The target is a DUF3887 domain-containing protein from Sphingobacterium.

Target sequence: MRTIITILVMVLTNALYAQDTPSATNTSHLDIIHNFINDIANSESRSDVILNKHVWLSDSLDNDMYDYLEASIEEIKLNLSTKNIDEIQYISFQQLPRKETRDIDPEGKPTENMYFLKYKGRQMLAIYIEDNRIASFTLVSKGNRVAHFVTY

Starting minibinder sequence: PPDRVFILLLVKDPDSDDPAIIIYVTQVNGEVTTKVKGEATVTVHLDEDGDIDEVVVVDANGNEYFFPRDQMFF

The predicted pose of the binder on its target:
Amino acid sequence: MRTIITILVMVLTNALYAQDTPSATNTSHLDIIHNFINDIANSESRSDVILNKHVWLSDSLDNDMYDYLEASIEEIKLNLSTKNIDEIQYISFQQLPRKETRDIDPEGKPTENMYFLKYKGRQMLAIYIEDNRIASFTLVSKGNRVAHFVTY
Amino acid sequence: PPDRVFILLLVKDPDSDDPAIIIYVTQVNGEVTTKVKGEATVTVHLDEDGDIDEVVVVDANGNEYFFPRDQMFF
């Protein structure tokens, strides 16, 4: 009986420490991501419209990168069409276990702006927000198994 | 509806002016097909159940890029 009570207290205290102010006060970031996902999940929404509405695209973006981004939105639409989007977990960088963050290099980007979407325990999307827009949904490992966000 | 996986991967060295390499990976009924825009070698690793576990891309310069399952869409 004492062991069960101790485990419960540790879970509550870890939740309290893991729940620093950013997760409670970053509803604008979560709203941006929810709006992005809801538009993608809408079968009537066009991927080019979604891309231009939600994603920060540089003025110098080349056609190959634009085609990649548009095709990536189409891929996400297909994957979401078989899922219950209400079951998607929206997890901030600060909420991720250390074993999942140790191999992510922020490259000076604020980790408070990084979010990870999981579905039934699997990561399905990683998102970096800048200036209230999605600046990246592309996380890539390079050479040393350390991942970083690619911006456009 | 058939058992189908379709994955798009991007390889871009942020320190290079080289164009991005785009990789298309399709799995239909356990059979994997890859298509590459650019110059790269693509290796797809499957788990015991035949599901895609990791994709490894080696560019023309020998740089390796790793896309593990937890960094891909499913």

Every structure and outcome here comes from computing and comparing predicted complexes, not from measurement.

Step 1 tries F66S; predicted binding to the target drops sharply. Phe66, on the binder's sixth strand, forms a backbone hydrogen bond with target Ser141 and lies against Gly143 and Arg145. With serine, the binder cannot be placed reliably. Serine has the same backbone groups, so the missing ring is the likely cause. The starting design remains the template, the best design so far.

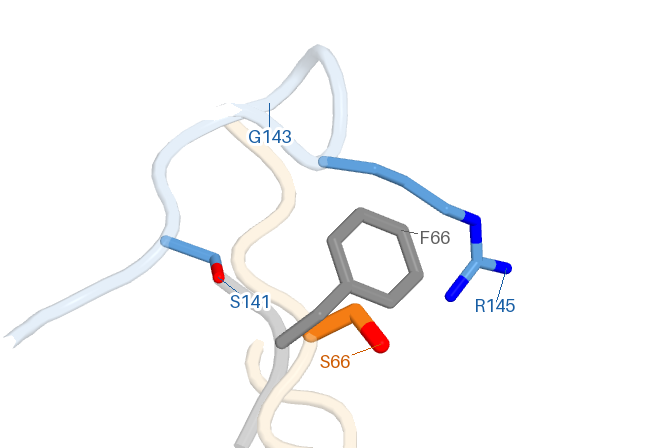
F66S laid onto the earlier pose, with the old side chain gray, the new one orange and target Ser141, Gly143 and Arg145 blue. Only one of the repeated predictions is pictured each time, with dashes for its possible hydrogen bonds; a bond that most other predictions lack is treated as absent in the text.

In step 2, after P2R and D70R, modelled binding improves greatly. Both lie in binder loops, and neither proline nor arginine at position 2 holds a steady contact here. Asp70 makes a backbone hydrogen bond to target Gln123, which Arg70 only grazes. Elsewhere, binder Leu8 gains target Glu75, Leu10 gains target Tyr152, and Lys12 hydrogen-bonds to the backbone of target Thr151. The benefit may be indirect and cannot be assigned to either mutation. Both enter the template.

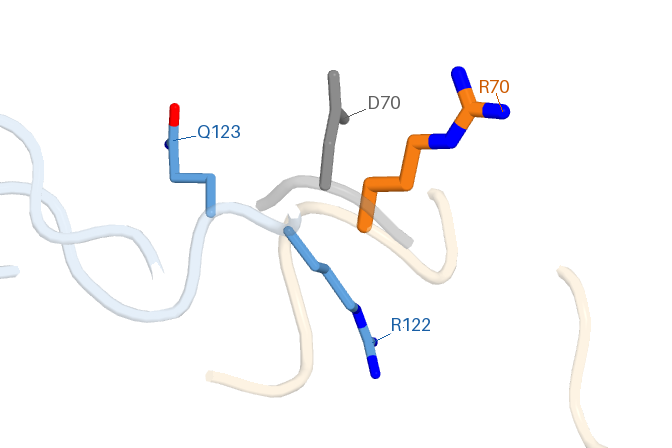
D70R beside target Arg122 and Gln123.

For the binder carrying F67Y in step 3, predicted association is disfavored relative to the template. Phe67, on the sixth strand, rests on target Val140, whereas tyrosine only brushes Val140 and Leu139. The added hydroxyl probably suits these nonpolar side chains poorly. Phe67 stays.

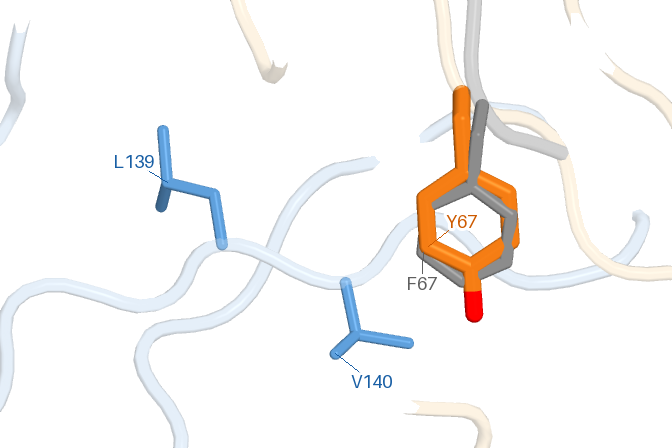
F67Y beside target Leu139 and Val140.

Under L10F and I22W in step 4, computed affinity moves steeply downward. Leu10, on the binder's first strand, nestles among target Met65, Tyr68, Thr138 and Tyr152, while Ile22, on the second, meets target Asp64 and Tyr68. The variant has no dependable binding mode. Larger rings may overcrowd this patch, though either mutation could be responsible, and neither is kept.

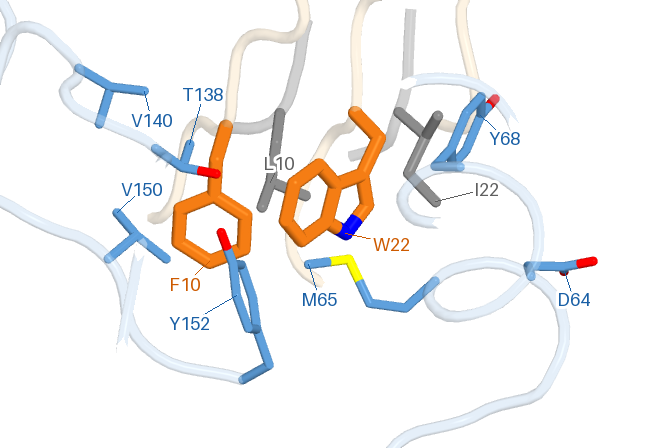
L10F and I22W among target residues including Asp64, Met65, Tyr68, Thr138 and Tyr152.

Were the binder to take on Y65N, as in step 5, the expected result would be a large loss of binding. Tyr65, on the sixth strand, lies across target Val140 and Lys142. With asparagine, the binder's placement becomes uncertain. A short polar amide presumably cannot cover the valine and the lysine's hydrocarbon stem as a ring does. The template keeps Tyr65.

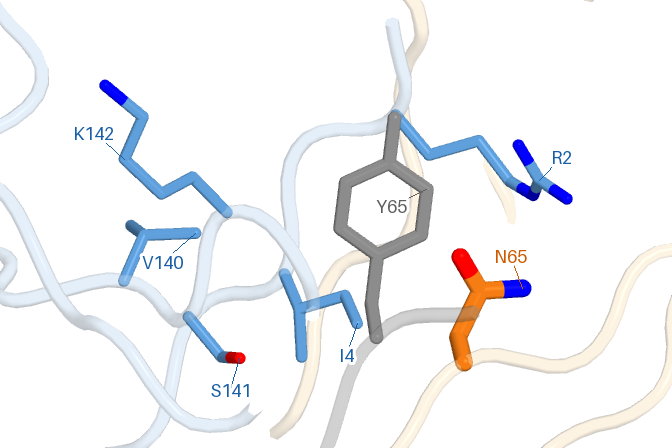
Y65N with target Arg2, Ile4, Val140, Ser141 and Lys142.

Step 6 tries K35E; predicted binding rises. Neither residue at this third-strand position touches the target consistently. Binder Leu10 adds a contact with target Val150, while binder Lys37 loses its salt bridge to target Asp64. The charge reversal may subtly change how the sheet sits, but the contacts do not establish a cause. Glu35 joins the template.

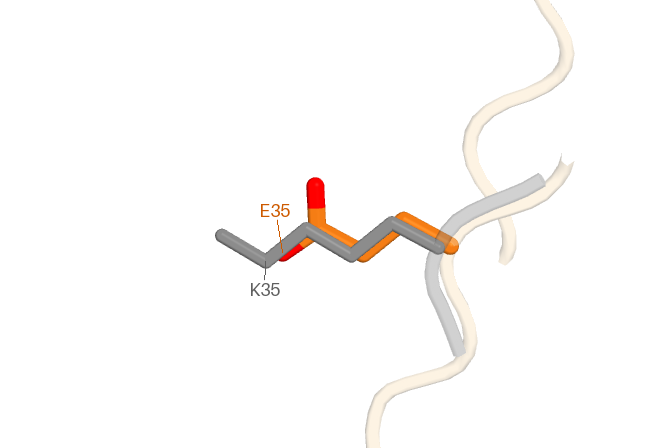
K35E, with no target residue near enough to be drawn.

In step 7, after F6I and Q71V, modelled binding deteriorates badly. On the first strand, Ile6 still meets target Glu75 as Phe6 does. In the binder's final loop, Val71 retains target Leu139 but cannot make glutamine's hydrogen bond to Ser141. The binder shifts, picking up contacts such as Pro14 with target His148 but losing the backbone bond from Phe66 to target Ser141. Weaker anchoring at that serine is a plausible cause, although the mutations are not separated. Both are dropped.

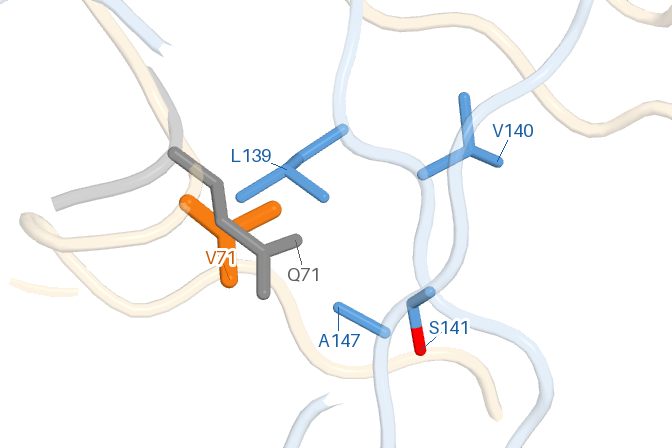
Q71V beside target Leu139, Val140, Ser141 and Ala147.

For the binder carrying L9Y in step 8, predicted association is less favorable than for the template. Leu9, on the first strand, only skims target Tyr68. Tyr9 reaches target Met65, Tyr68, Thr138, Val150 and Tyr152, the patch that Leu10 occupies in the template. Binder Ile7 takes over target Tyr68 and Ala71 from Leu8, which also loses target Glu75. This suggests that the strand slips by a residue, so the new contacts come at the expense of an existing fit. Leu9 stays.

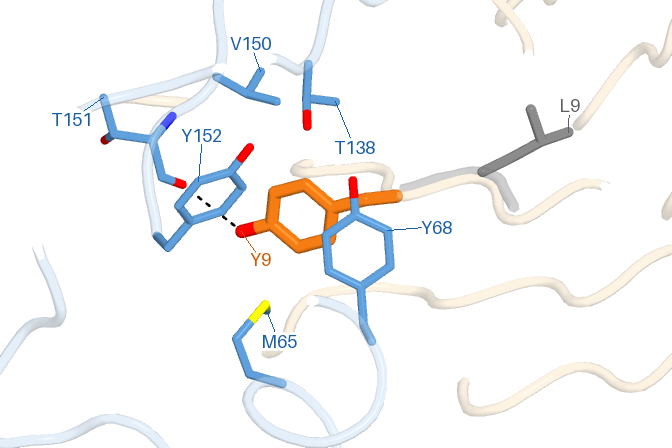
L9Y with target Met65, Tyr68, Thr138, Val150, Thr151 and Tyr152.

Under L8M in step 9, computed affinity falls a long way. Leu8, on the first strand, faces Tyr68, Ala71 and Glu75 on a target helix. Methionine keeps these and adds target Ser72. The salt bridge from binder Lys37 to target Asp64 returns, while binder Phe74 loses a backbone hydrogen bond to target Asn79. A longer, flexible side chain may fit this helix poorly, but the contacts hardly explain so large a loss. The template is unchanged.

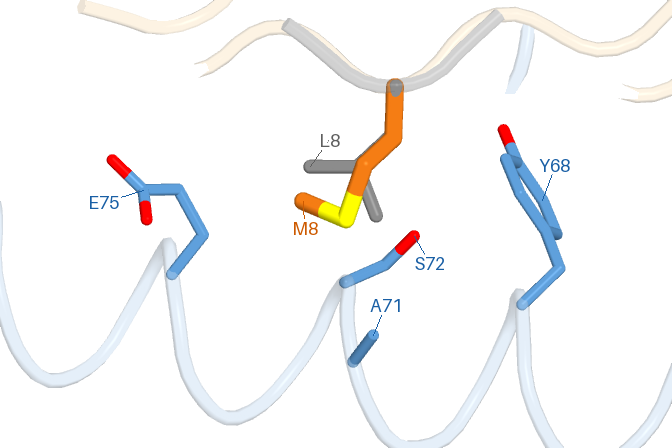
L8M against target Tyr68, Ala71, Ser72 and Glu75.

Were the binder to adopt F66I and Q71D, as in step 10, the result would be a severe loss of predicted binding. In the template, Phe66 and Gln71 both hydrogen-bond to target Ser141. The variant docks differently: the Ile66 backbone pairs with target Gly143 instead, and Asp71 leaves target Leu139 and Ser141 for a glancing contact with Arg145. Losing the ring, the amide or both may upset the strand alignment. Neither mutation is carried forward.

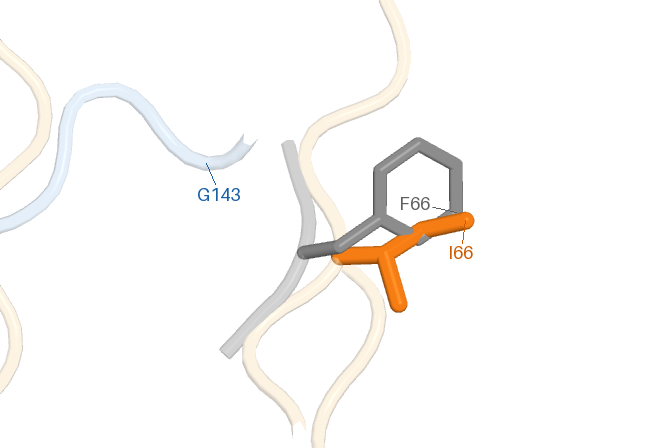
F66I near target Gly143, with the old binder laid onto the new pose.

Step 11 tries Y24A; modelled binding drops heavily. Tyr24, on the second strand, makes only light contact with target Asp64, Asp67 and Tyr68, and alanine makes no lasting contact. Binder Leu10 loses target Val150, and the tail rearranges, with Phe73 gaining target Ile76 and Leu125 as Phe74 leaves target Glu75 and Ile76. The tyrosine may help seat the sheet more than its faint contacts imply. It is retained.

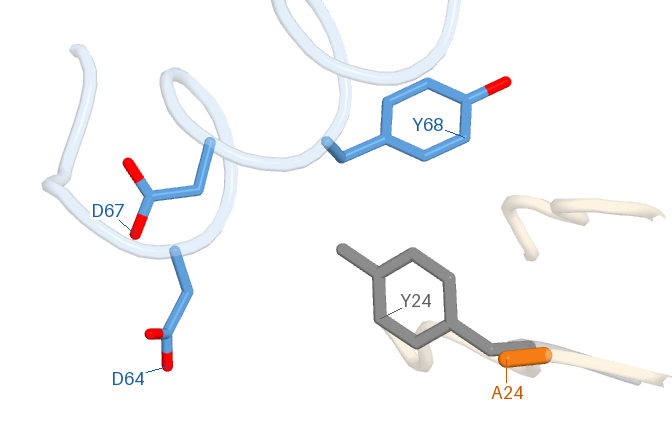
Y24A beside target Asp64, Asp67 and Tyr68.

In step 12, after L8P, predicted binding improves. Pro8 keeps leucine's contacts with target Tyr68 and Glu75 and trades Ala71 for Ser72. Binder Tyr24 now hydrogen-bonds to the backbone of target Tyr68. Proline often disrupts strands, but here its compact ring may let the sheet settle closer to the helix, which would also fit the poor showing of the longer methionine. Pro8 enters the template.

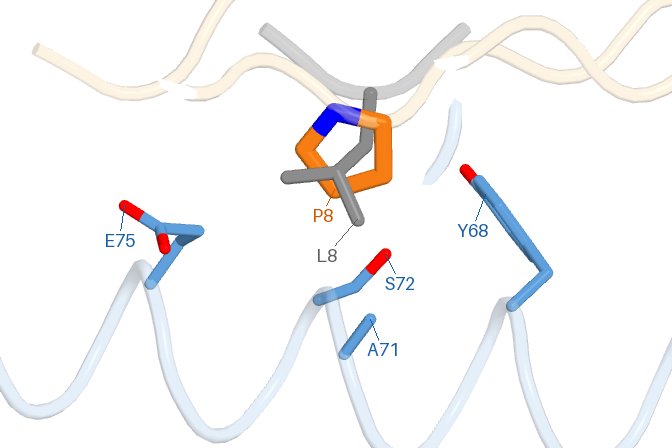
L8P against target Tyr68, Ala71, Ser72 and Glu75.

For the binder carrying V56I and Y65W in step 13, computed association is on par with the template. Position 56, on the fifth strand, has no persistent target contact with either side chain. Trp65 covers target Val140 and Lys142 just as tyrosine does, and binder Phe74 gains a backbone hydrogen bond to target Arg122. Set beside Y65N, this suggests that position 65 needs a broad ring more than tyrosine in particular. The template stays as it is.

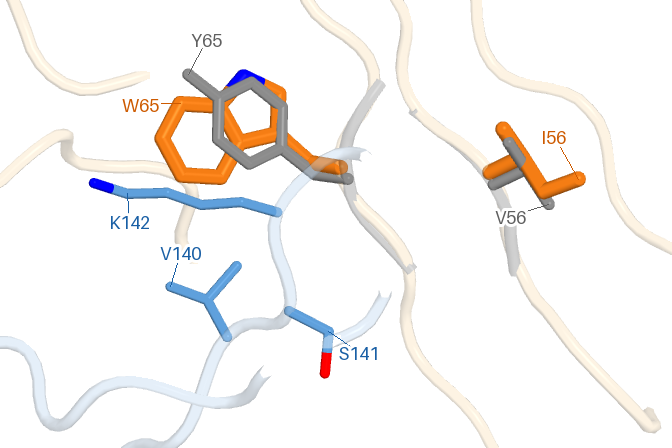
Y65W and V56I, with target Val140, Ser141 and Lys142.

Under E54Y in step 14, predicted affinity hardly moves. Glu54, on the fifth strand, forms a salt bridge with target Arg145, whereas tyrosine finds no stable partner. Binder Pro8 also loses target Glu75, and Phe66 loses target Lys142 and Gly143. The salt bridge appears dispensable, perhaps because water competes for such charges. The mutation is not adopted.

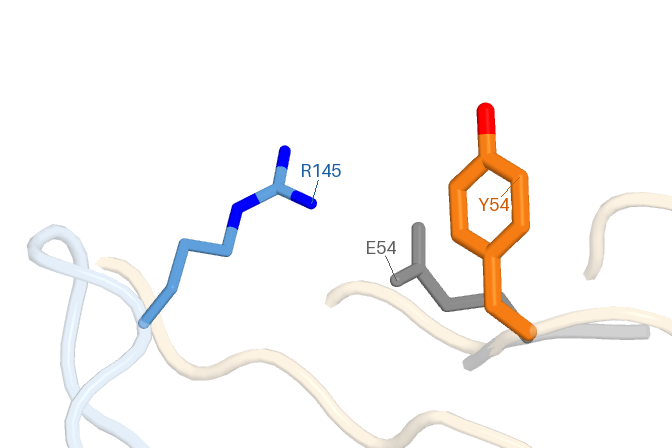
E54Y near target Arg145.

Were the binder to take on F74L, as in step 15, essentially no change in binding would be expected. Phe74, the binder's last residue, sits loosely by target Asn79, Lys83 and Arg122, while Leu74 makes a backbone hydrogen bond to Asn79. The ring seems to add little at this chain end. The template keeps Phe74.

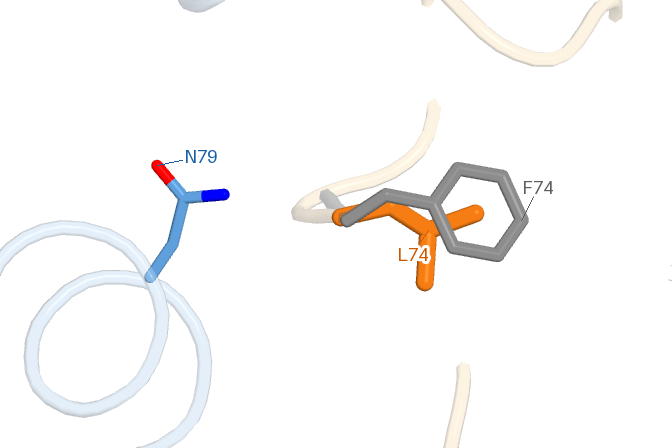
F74L beside target Asn79.

Step 16 tries V11M and F66S; predicted binding drops steeply. Position 11, on the first strand, has no regular target contact before or after. Ser66 scarcely reaches target Ser141, giving up the backbone bond and phenylalanine's packing against Lys142, Gly143 and Arg145. The binder shifts, with Leu10 losing target Tyr152 and Lys12 losing its bond to target Thr151. Since F66S alone does similar damage in step 1, it is the likely cause. Neither mutation is kept.

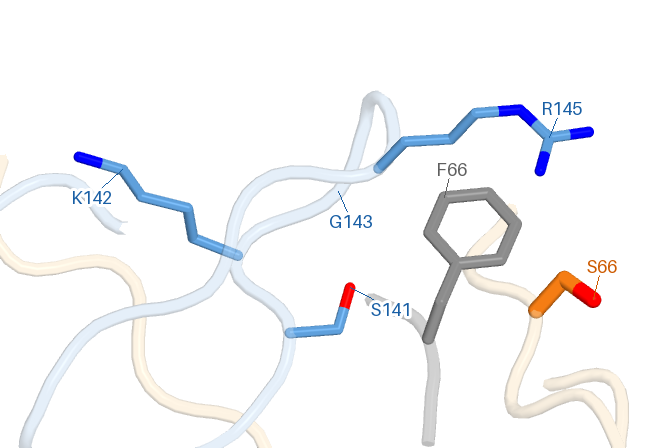
F66S with target Ser141, Lys142, Gly143 and Arg145.

The best design overall is the template from step 12, carrying P2R, L8P, K35E and D70R. It is predicted to bind far better than the start, with a confidently modelled interface. In this complex, binder Arg2 forms a salt bridge with target Glu75 and leans on Leu78.

Final sequence: PRDRVFIPLLVKDPDSDDPAIIIYVTQVNGEVTTEVKGEATVTVHLDEDGDIDEVVVVDANGNEYFFPRRQMFF

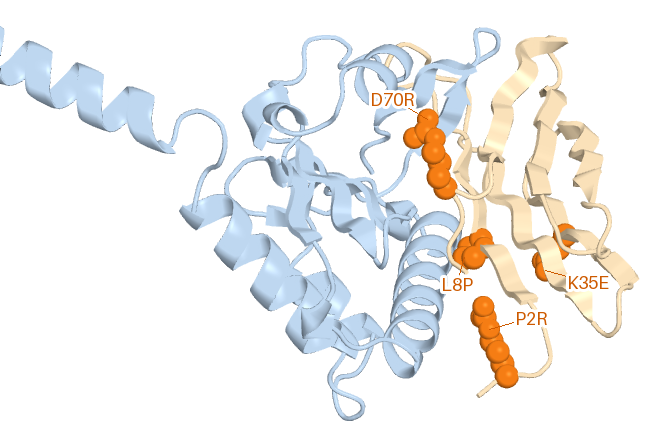
The final complex, with the target pale blue, the binder pale orange and the side chains that differ from the start as orange spheres.

The predictions favor a binder that holds two parts of this target. Along the target strand around Ser141, they favor backbone pairing supported by aromatic side chains on the binder: tyrosine or tryptophan at 65 and phenylalanine at 66 and 67. Binder Gln71 adds hydrogen bonds there, although its contribution is never tested alone. Small polar residues at 65 or 66 are strongly disfavored, and even an added hydroxyl at 67 carries a cost.

Against the target helix around Tyr68, the predictions favor a close fit, with compact proline at binder position 8, tyrosine at 24, and the aliphatic Leu10 and Ile22. They argue against methionine at 8, tyrosine at 9, alanine at 24, and large rings at 10 and 22 together. Around the binder's edges, they favor Glu35 and the pair Arg2 and Arg70, for reasons the contacts leave largely open, while positions 54, 56 and 74 tolerate the substitutions tried.